# Nanobody substitutions against a Verrucomicrobiales FHA domain-containing protein

Target, an FHA domain-containing protein from a Verrucomicrobiales bacterium: MRSRMGIQISYQFKGRWKIRQFGDNQVVIGRPNSQSSVDIDLSPDTTVSRLHARIWSDKGQFWVEDLDSRYGTTVNGGKLVGRTKVSNQDTIVIGETTVKVDDLPANE

Starting nanobody (both chains are numbered sequentially): QVQLQESGGGLVQAGGSLRLSCVASGRIDSNTLMVWFRQAPGKERKFVAAIDDEYPDYAESVKGRFTISRDNAKNTVHLQMNSLKPEDTAVYYCHSLNTLPWKHYWGKGTQVTVSS

Backbone model:
């Protein structure tokens, strides 16, 4: 099976936004060390765990899950318990880094 | 509301250079990223470069070859494209991303064609 809808992640730490795009249906976010790897490395933010959270797309719906991080993940200011649905209208905070998810953009 | 108009596209031989410009007609403030995307025929629109205030960021495929810059006095963003390759052929879109609220605005695009 192929995914034609990738994932766009925008994230901001200390006032500096970055944009990354992924063709796969899952993005793992954290602050890696020699024993782990992630799709998005948030290393400037020392409150981010090695494996902190993941965002994925399933049947056209984005989801976020905290991966037992030390300081947690919030969605719209509420601490995330388990997994939840998200859209680009929701604000995700991983450590002290703000994260937004979008579909890959199209000109409409 | 923001309206965006790109210019500077065209046909160029591989190894050549082009400079794209994007003029915004609405207010651009400190909560706004200016971004370039590109779309090759039959493919999805891909991130190229963004500038947040004075801090640029680039897709890996264009690092070292493209430079994004912003002239706040003229409400304009530029993309200097050097060492162009046939795979850079695409429609290039100027994009404004407001971060408060989270809102996207798009230009109509400008064609860049790189011949081998």
């Amino acid at each position: 099976m192929r995914s034609r809808m990738g994932i766009q992640i925008s994230y901001q730490f200390k006032g500096r936004w970055k944009i990354r795009q992924f063709g796969d249906n899952q993005v793992v976010i954290g602050r890696p060390n020699s024993q782990s790897s992630v799709d998005i490395d948030l290393s400037p933010d020392t409150t981010v765990s090695r494996l902190h959270a993941r965002i994925w797309s399933d049947k056209g719906q984005f989801w976020v899950e905290d991966l037992d991080s030390r300081y947690g993940t919030t969605v719209n200011g509420g601490k995330l318990v388990g997994r939840t649905k998200v859209s680009n209208q929701d604000t995700i905070v991983i450590g002290e880094t703000t994260v937004k998810v979008d579909d890959l953009p199209a000109n409409e | 509301q923001v309206q965006l108009q790109e210019s500077g596209g065209g046909l160029v031989q591989a190894g050549g250079s082009l400079r794209l410009s994007c003029v915004a007609s609405g207010r651009i403030d400190s909560n706004t990223l200016m971004v370039w995307f590109r779309q090759a025929p039959g493919k999805e629109r891909k991130f190229v470069a963004a500038i947040d205030d004075e801090y640029p960021d680039y897709a890996e495929s264009v690092k070292g070859r493209f430079t994004i810059s912003r002239d706040n006095a003229k409400n304009t963003v530029h993309l200097q494209m050097n060492s162009l390759k046939p795979e850079d052929t695409a429609v290039y879109y100027c994009h404004s991303l407001n971060t408060l609220p989270w809102k996207h605005y798009w230009g109509k695009g400008t064609q860049v064609t790189v011949s081998s």

All structures and outcomes here are computed predictions, judged at the binding interface, and none is measured.

## Candidate 1: A to V at position 50 and N to D at position 98

With A to V at position 50 in CDR2 and N to D at position 98 in CDR3, the candidate ranks better than the starting design. A50 has no consistent contact, whereas the larger V50 reaches target I19. Position 98 makes no lasting contact either way, and binder D57 loses its salt bridge to target R20. The added hydrophobic packing is a plausible cause of the gain, though the substitutions are not tested separately. Both enter the running best.

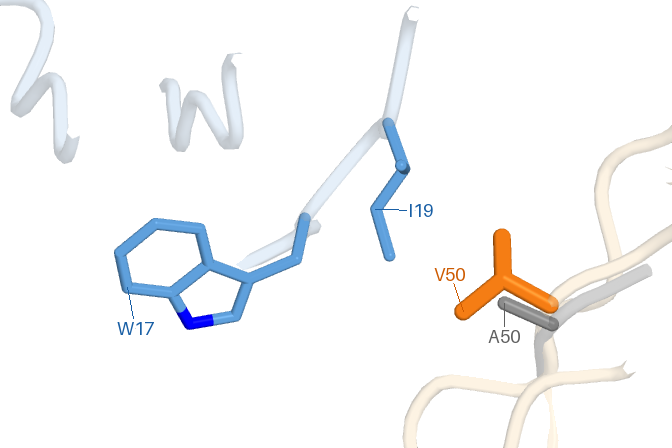
A to V at position 50 near target W17 and I19, with the old side chain in gray, the new one in orange and target residues in blue. Only one of the repeated predictions is pictured each time, with dashes for its possible hydrogen bonds; the text counts only contacts that most of the models share.

## Candidate 2: L to F at position 33

Changing L to F at position 33 in CDR1 puts the design far behind in the prediction. L33 rests against target W17, but with F33 the nanobody has no reliable docked position. Both side chains are hydrophobic, so the rigid, bulkier ring may simply fit badly. L33 stays.

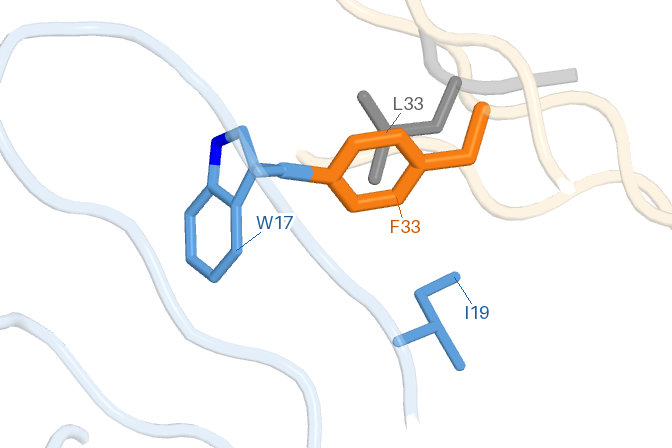
L to F at position 33, with target W17 and I19.

## Candidate 3: L to D at position 33

L to D at position 33 ranks far worse than the running best. The CDR1 contact with target W17 gives way to an uncertain placement of the whole binder. A short, charged side chain is probably a poor substitute for leucine against an indole ring, and it is not kept.

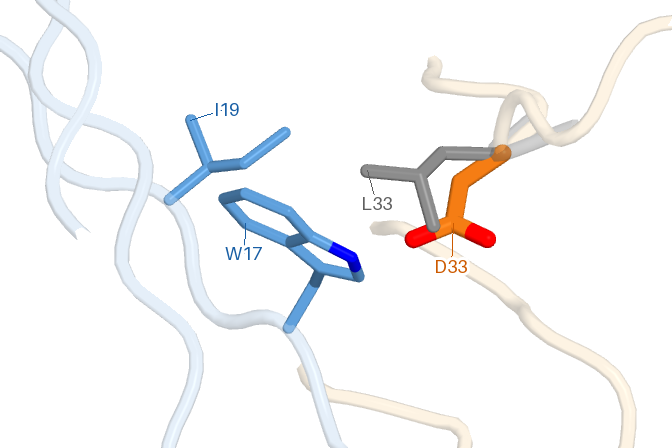
L to D at position 33, overlaid on the earlier design's pose beside target W17 and I19.

## Candidate 4: P to T at position 101

The candidate with P to T at position 101 in CDR3 comes out ahead in the prediction. P101 has no persistent contact, and T101 only grazes target Q89. Elsewhere, framework R45 recovers the backbone hydrogen bond to target Q21 seen in the starting design. Removing proline's constraint may let the loop settle differently, since the new contact alone explains little. T101 joins the running best.

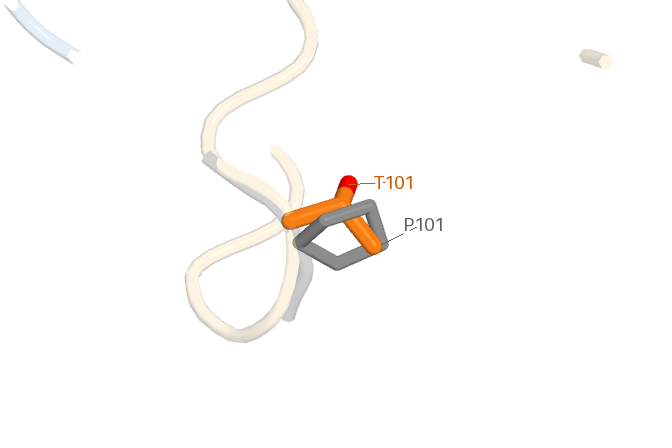
P to T at position 101, with no target residue near enough to draw.

## Candidate 5: H to E at position 104

H to E at position 104 in CDR3 falls far behind the running best. H104 hydrogen-bonds to target D102, while E104 brings a negative charge close to that same carboxylate. Binder W102 also loses its own hydrogen bond to target D102 and its packing against target N88. Repulsion likely unsettles this part of the loop, and H104 is retained.

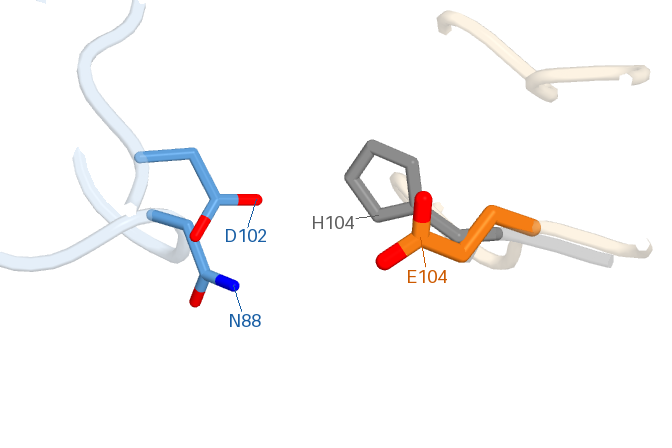
H to E at position 104, with target N88 and D102.

## Candidate 6: V to P at position 50

Substituting V to P at position 50 ranks far worse. The CDR2 contact with target I19 disappears and the binder shifts. Binder L33 now meets I19, but framework F47 leaves it, and both R45 and F47 lose their backbone hydrogen bonds to target Q21. Proline restricts the backbone and lacks an amide hydrogen, so it may distort the strand that supports these contacts. V50 remains.

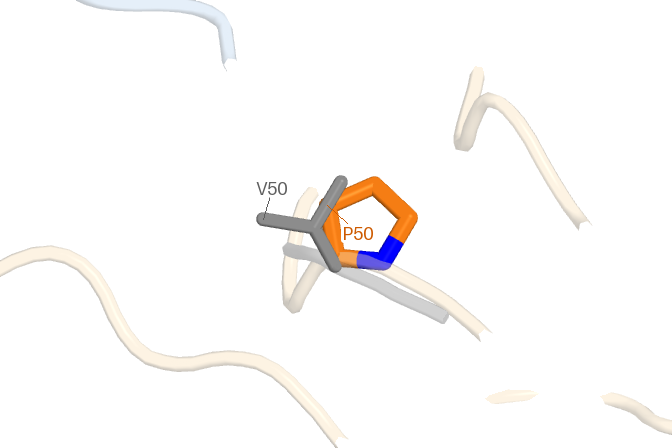
V to P at position 50, with the old binder overlaid on the new pose and no target residue within drawing range.

## Candidate 7: L to Q at position 33

With L to Q at position 33, the design comes out far behind. Where L33 lies against target W17, Q33 yields no dependable model of the complex. Glutamine is neutral and roughly leucine's size, which suggests that polarity is unwelcome here even without a charge. The running best is unchanged.

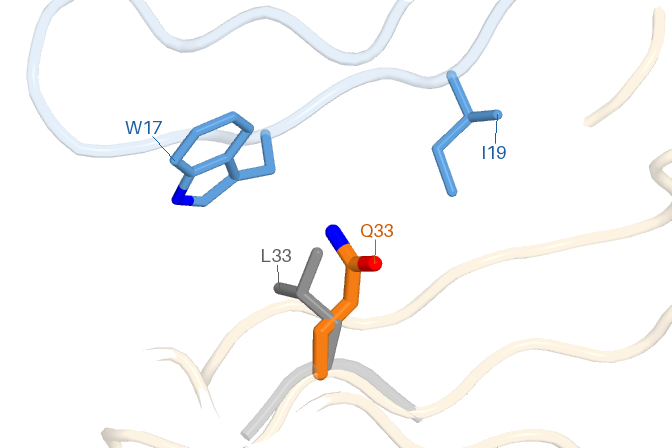
L to Q at position 33, placed on the earlier design's pose next to target W17 and I19.

## Candidate 8: D to Q at position 52

D to Q at position 52 in CDR2 ranks about level with the running best. D52 packs against target W17 and hydrogen-bonds to its backbone, whereas Q52 merely brushes target G15 and W17. Losing that bond costs little, perhaps because it only just repays the removal of water from a carboxylate. The substitution is not carried forward.

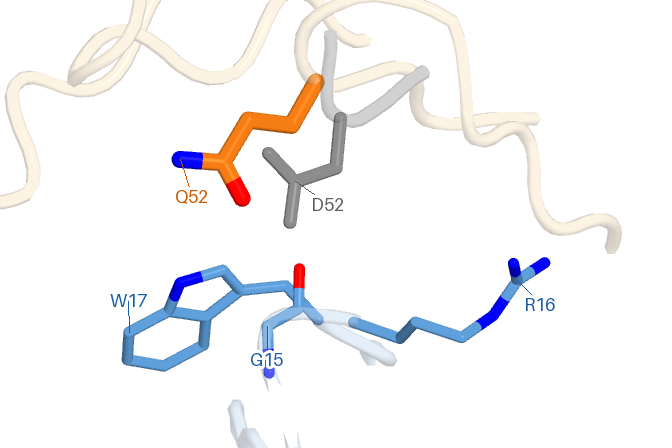
D to Q at position 52, with target G15, R16 and W17.

## Candidate 9: L to F at position 33

L to F at position 33, now on the running best that carries T101, again ranks far worse. The leucine contact with target W17 is once more replaced by an unresolved docking arrangement. The altered CDR3 evidently does not help the design accommodate the ring, and L33 stays.

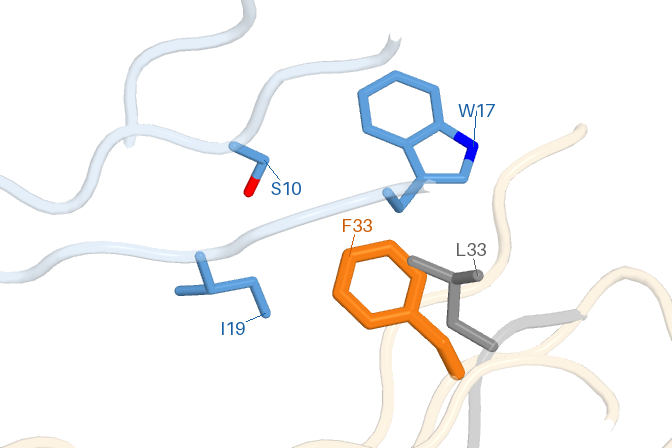
L to F at position 33, with target S10, W17 and I19.

## Candidate 10: L to V at position 33 and Y to K at position 55

Together, L to V at position 33 and Y to K at position 55 leave the candidate far behind in the prediction. In the running best, L33 touches target W17 and Y55 in CDR2 lies against target R16, but this variant cannot be placed with confidence. Valine may be too short, and lysine would set a positive charge near an arginine. Either or both could be responsible, and neither is kept.

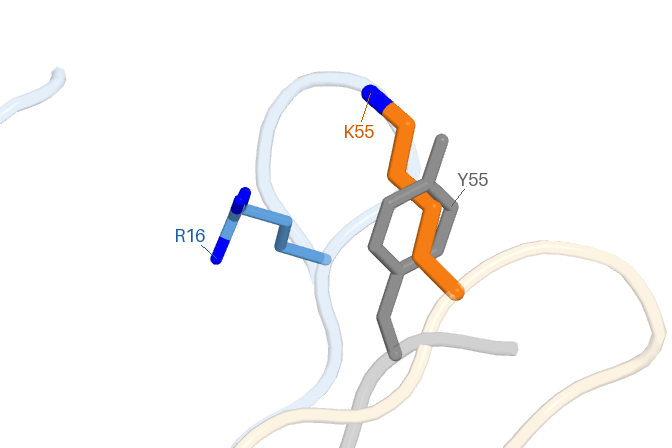
Y to K at position 55, with target R16.

## Candidate 11: D to F at position 52

The design ranks better with D to F at position 52. F52 gives up the aspartate's hydrogen bond to the backbone of target W17 but still packs against that residue. A phenyl ring offers the indole a broad nonpolar surface and is easier to take out of water, which probably outweighs the lost bond. F52 becomes part of the running best.

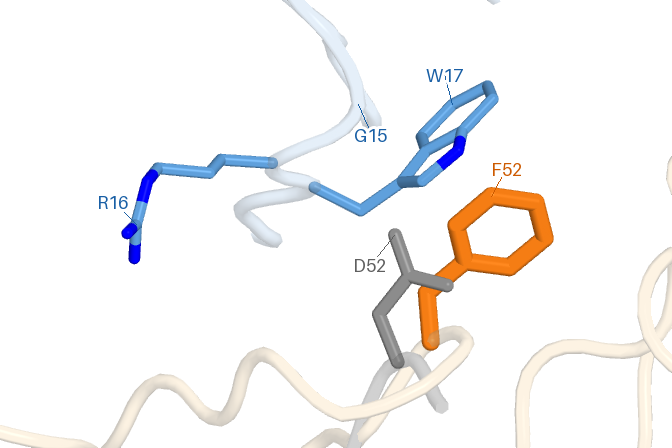
D to F at position 52, with target G15, R16 and W17.

## Candidate 12: H to I at position 104

H to I at position 104 comes out far behind the running best. Isoleucine cannot reproduce the histidine's hydrogen bond to target D102, and no trustworthy pose emerges. Like glutamate, it offers the carboxylate no side-chain donor, so both results point to a need for one. H104 stays.

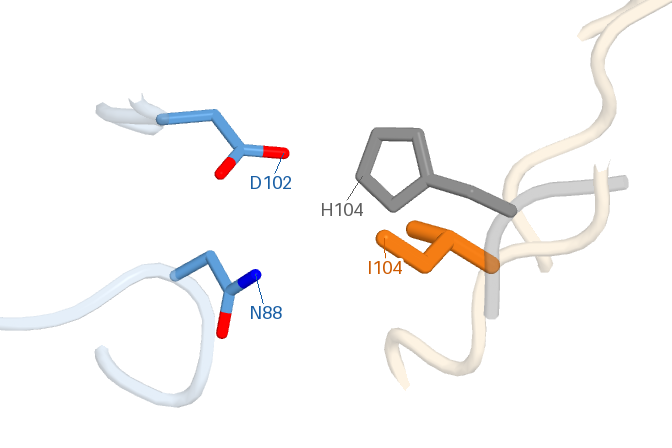
H to I at position 104, with target N88 and D102.

## Candidate 13: F to H at position 52 and Y to F at position 55

Combining F to H at position 52 with Y to F at position 55 leaves the ranking essentially unchanged. H52 preserves the packing against target W17 and adds a hydrogen bond to the backbone of target G15. F55 meets target R16 as tyrosine does. Keeping a ring at both sites may be what matters, although opposing effects could also cancel. The running best keeps F52 and Y55.

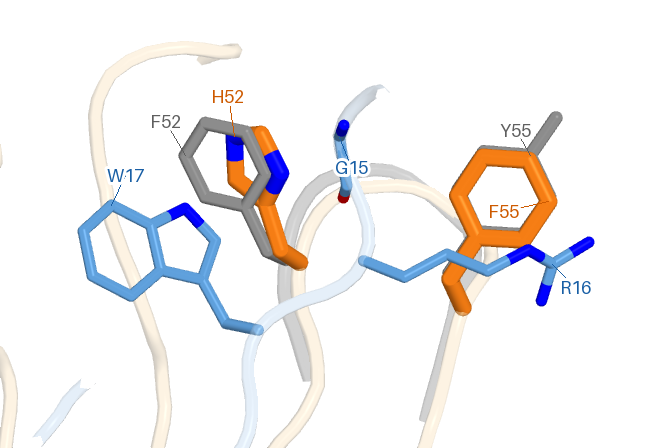
F to H at position 52 and Y to F at position 55, with target G15, R16 and W17.

## Candidate 14: D to G at position 57

D to G at position 57 in CDR2 ranks far worse. In the running best, D57 lies against target K18 and forms a salt bridge with it. With glycine, the binder's placement becomes uncertain. The loss of the charge pair is a likely cause, and extra backbone flexibility may contribute. D57 is retained.

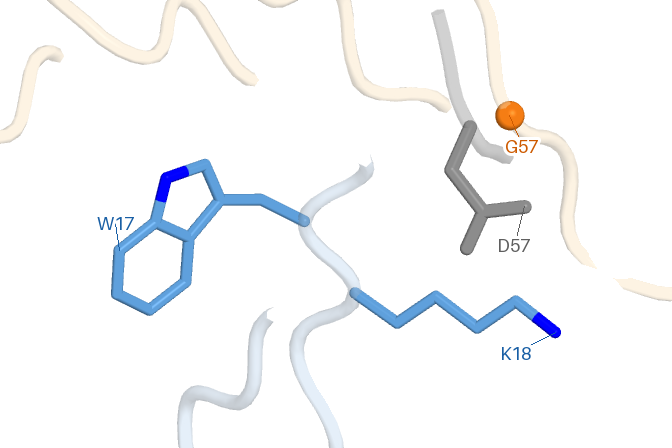
D to G at position 57, with target W17 and K18.

## Candidate 15: F to L at position 52 and D to G at position 57

The pair F to L at position 52 and D to G at position 57 ends up far behind in the prediction. F52 on target W17 and D57 on target K18 are both replaced, and no convincing complex results. G57 has this effect by itself, so little can be learned about L52 except that it does not compensate. Neither is adopted.

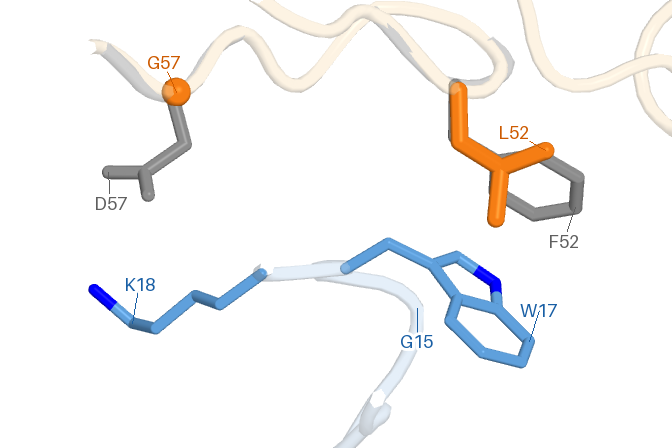
F to L at position 52 and D to G at position 57, overlaid on the earlier design's pose with target G15, W17 and K18.

## Candidate 16: Y to W at position 55

With Y to W at position 55, the candidate roughly ties the running best. W55 lies against target R16 just as Y55 does. Aromatic faces pair well with arginine, and the larger ring apparently adds nothing useful. Y55 remains.

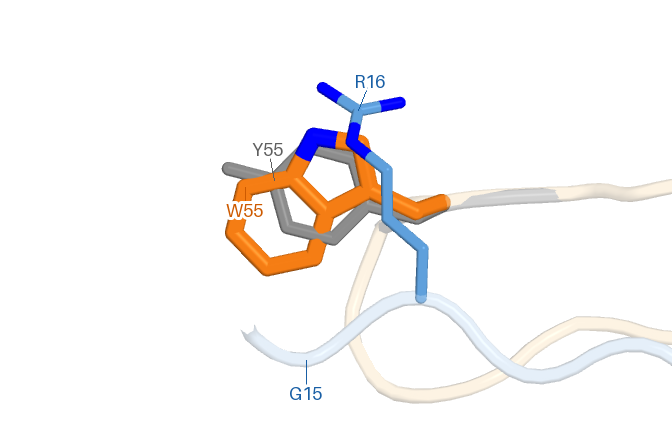
Y to W at position 55, with target G15 and R16.

## Candidate 17: L to I at position 33 and F to D at position 52

L to I at position 33 with F to D at position 52 ranks worse than the running best. I33 maintains the contact with target W17, while D52 trades the ring's packing for a hydrogen bond to the W17 backbone. Reversing the earlier gain at position 52 could account for the decline, so the effect of isoleucine is unclear. Neither substitution is kept.

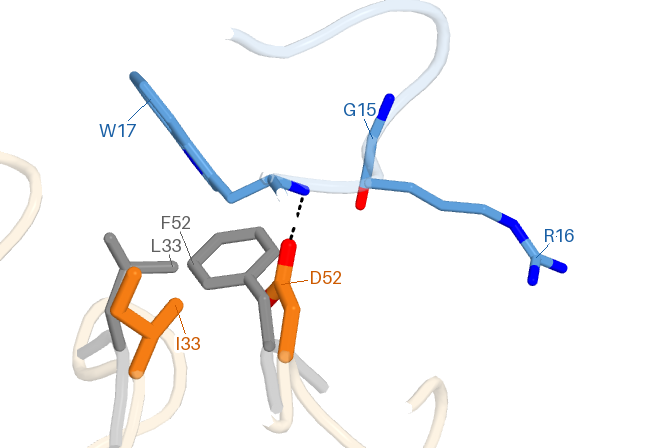
L to I at position 33 and F to D at position 52, with target G15, R16 and W17.

## The final design and what the target favors

The overall best is candidate 11, which carries V50, F52, D98 and T101. It ranks far better than the starting design, and its interface is predicted with confidence.

Final sequence: QVQLQESGGGLVQAGGSLRLSCVASGRIDSNTLMVWFRQAPGKERKFVAVIFDEYPDYAESVKGRFTISRDNAKNTVHLQMNSLKPEDTAVYYCHSLDTLTWKHYWGKGTQVTVSS

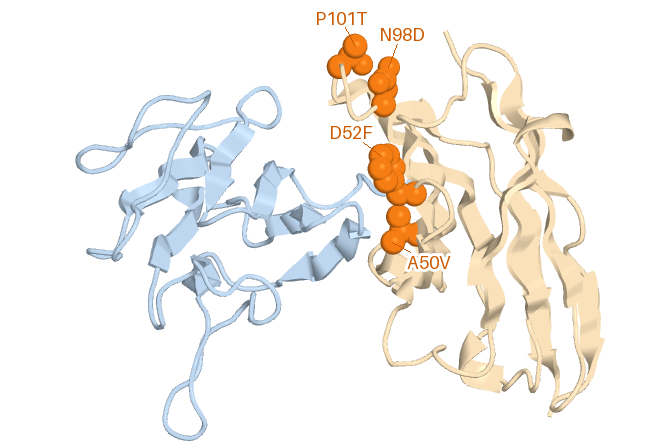
The final complex, with the target in pale blue, the binder in pale orange and side chains that differ from the start as orange spheres.

The predictions favor nonpolar cover for target W17 and I19. Binder L33, F52, T99 and W102 surround W17, while V35, F47 and V50 meet I19. Position 33 appears to need a leucine-sized aliphatic side chain: F, D and Q each leave the pose uncertain, while a design containing I stays docked. At position 52, the predictions prefer a phenyl ring to aspartate despite the lost hydrogen bond.

Around this patch, they favor an aromatic residue at binder position 55 against target R16, an aspartate at 57 for target K18, and a hydrogen-bonding histidine at 104 for target D102. Threonine ranks ahead of proline at position 101, with little direct contact.

The framework also takes part, although these residues are never varied: R45 and F47 make backbone hydrogen bonds to target Q21, and F37, R45 and W106 pack against target P105. The predictions argue against proline at binder position 50, glycine at 57, and an acidic or purely aliphatic side chain at 104.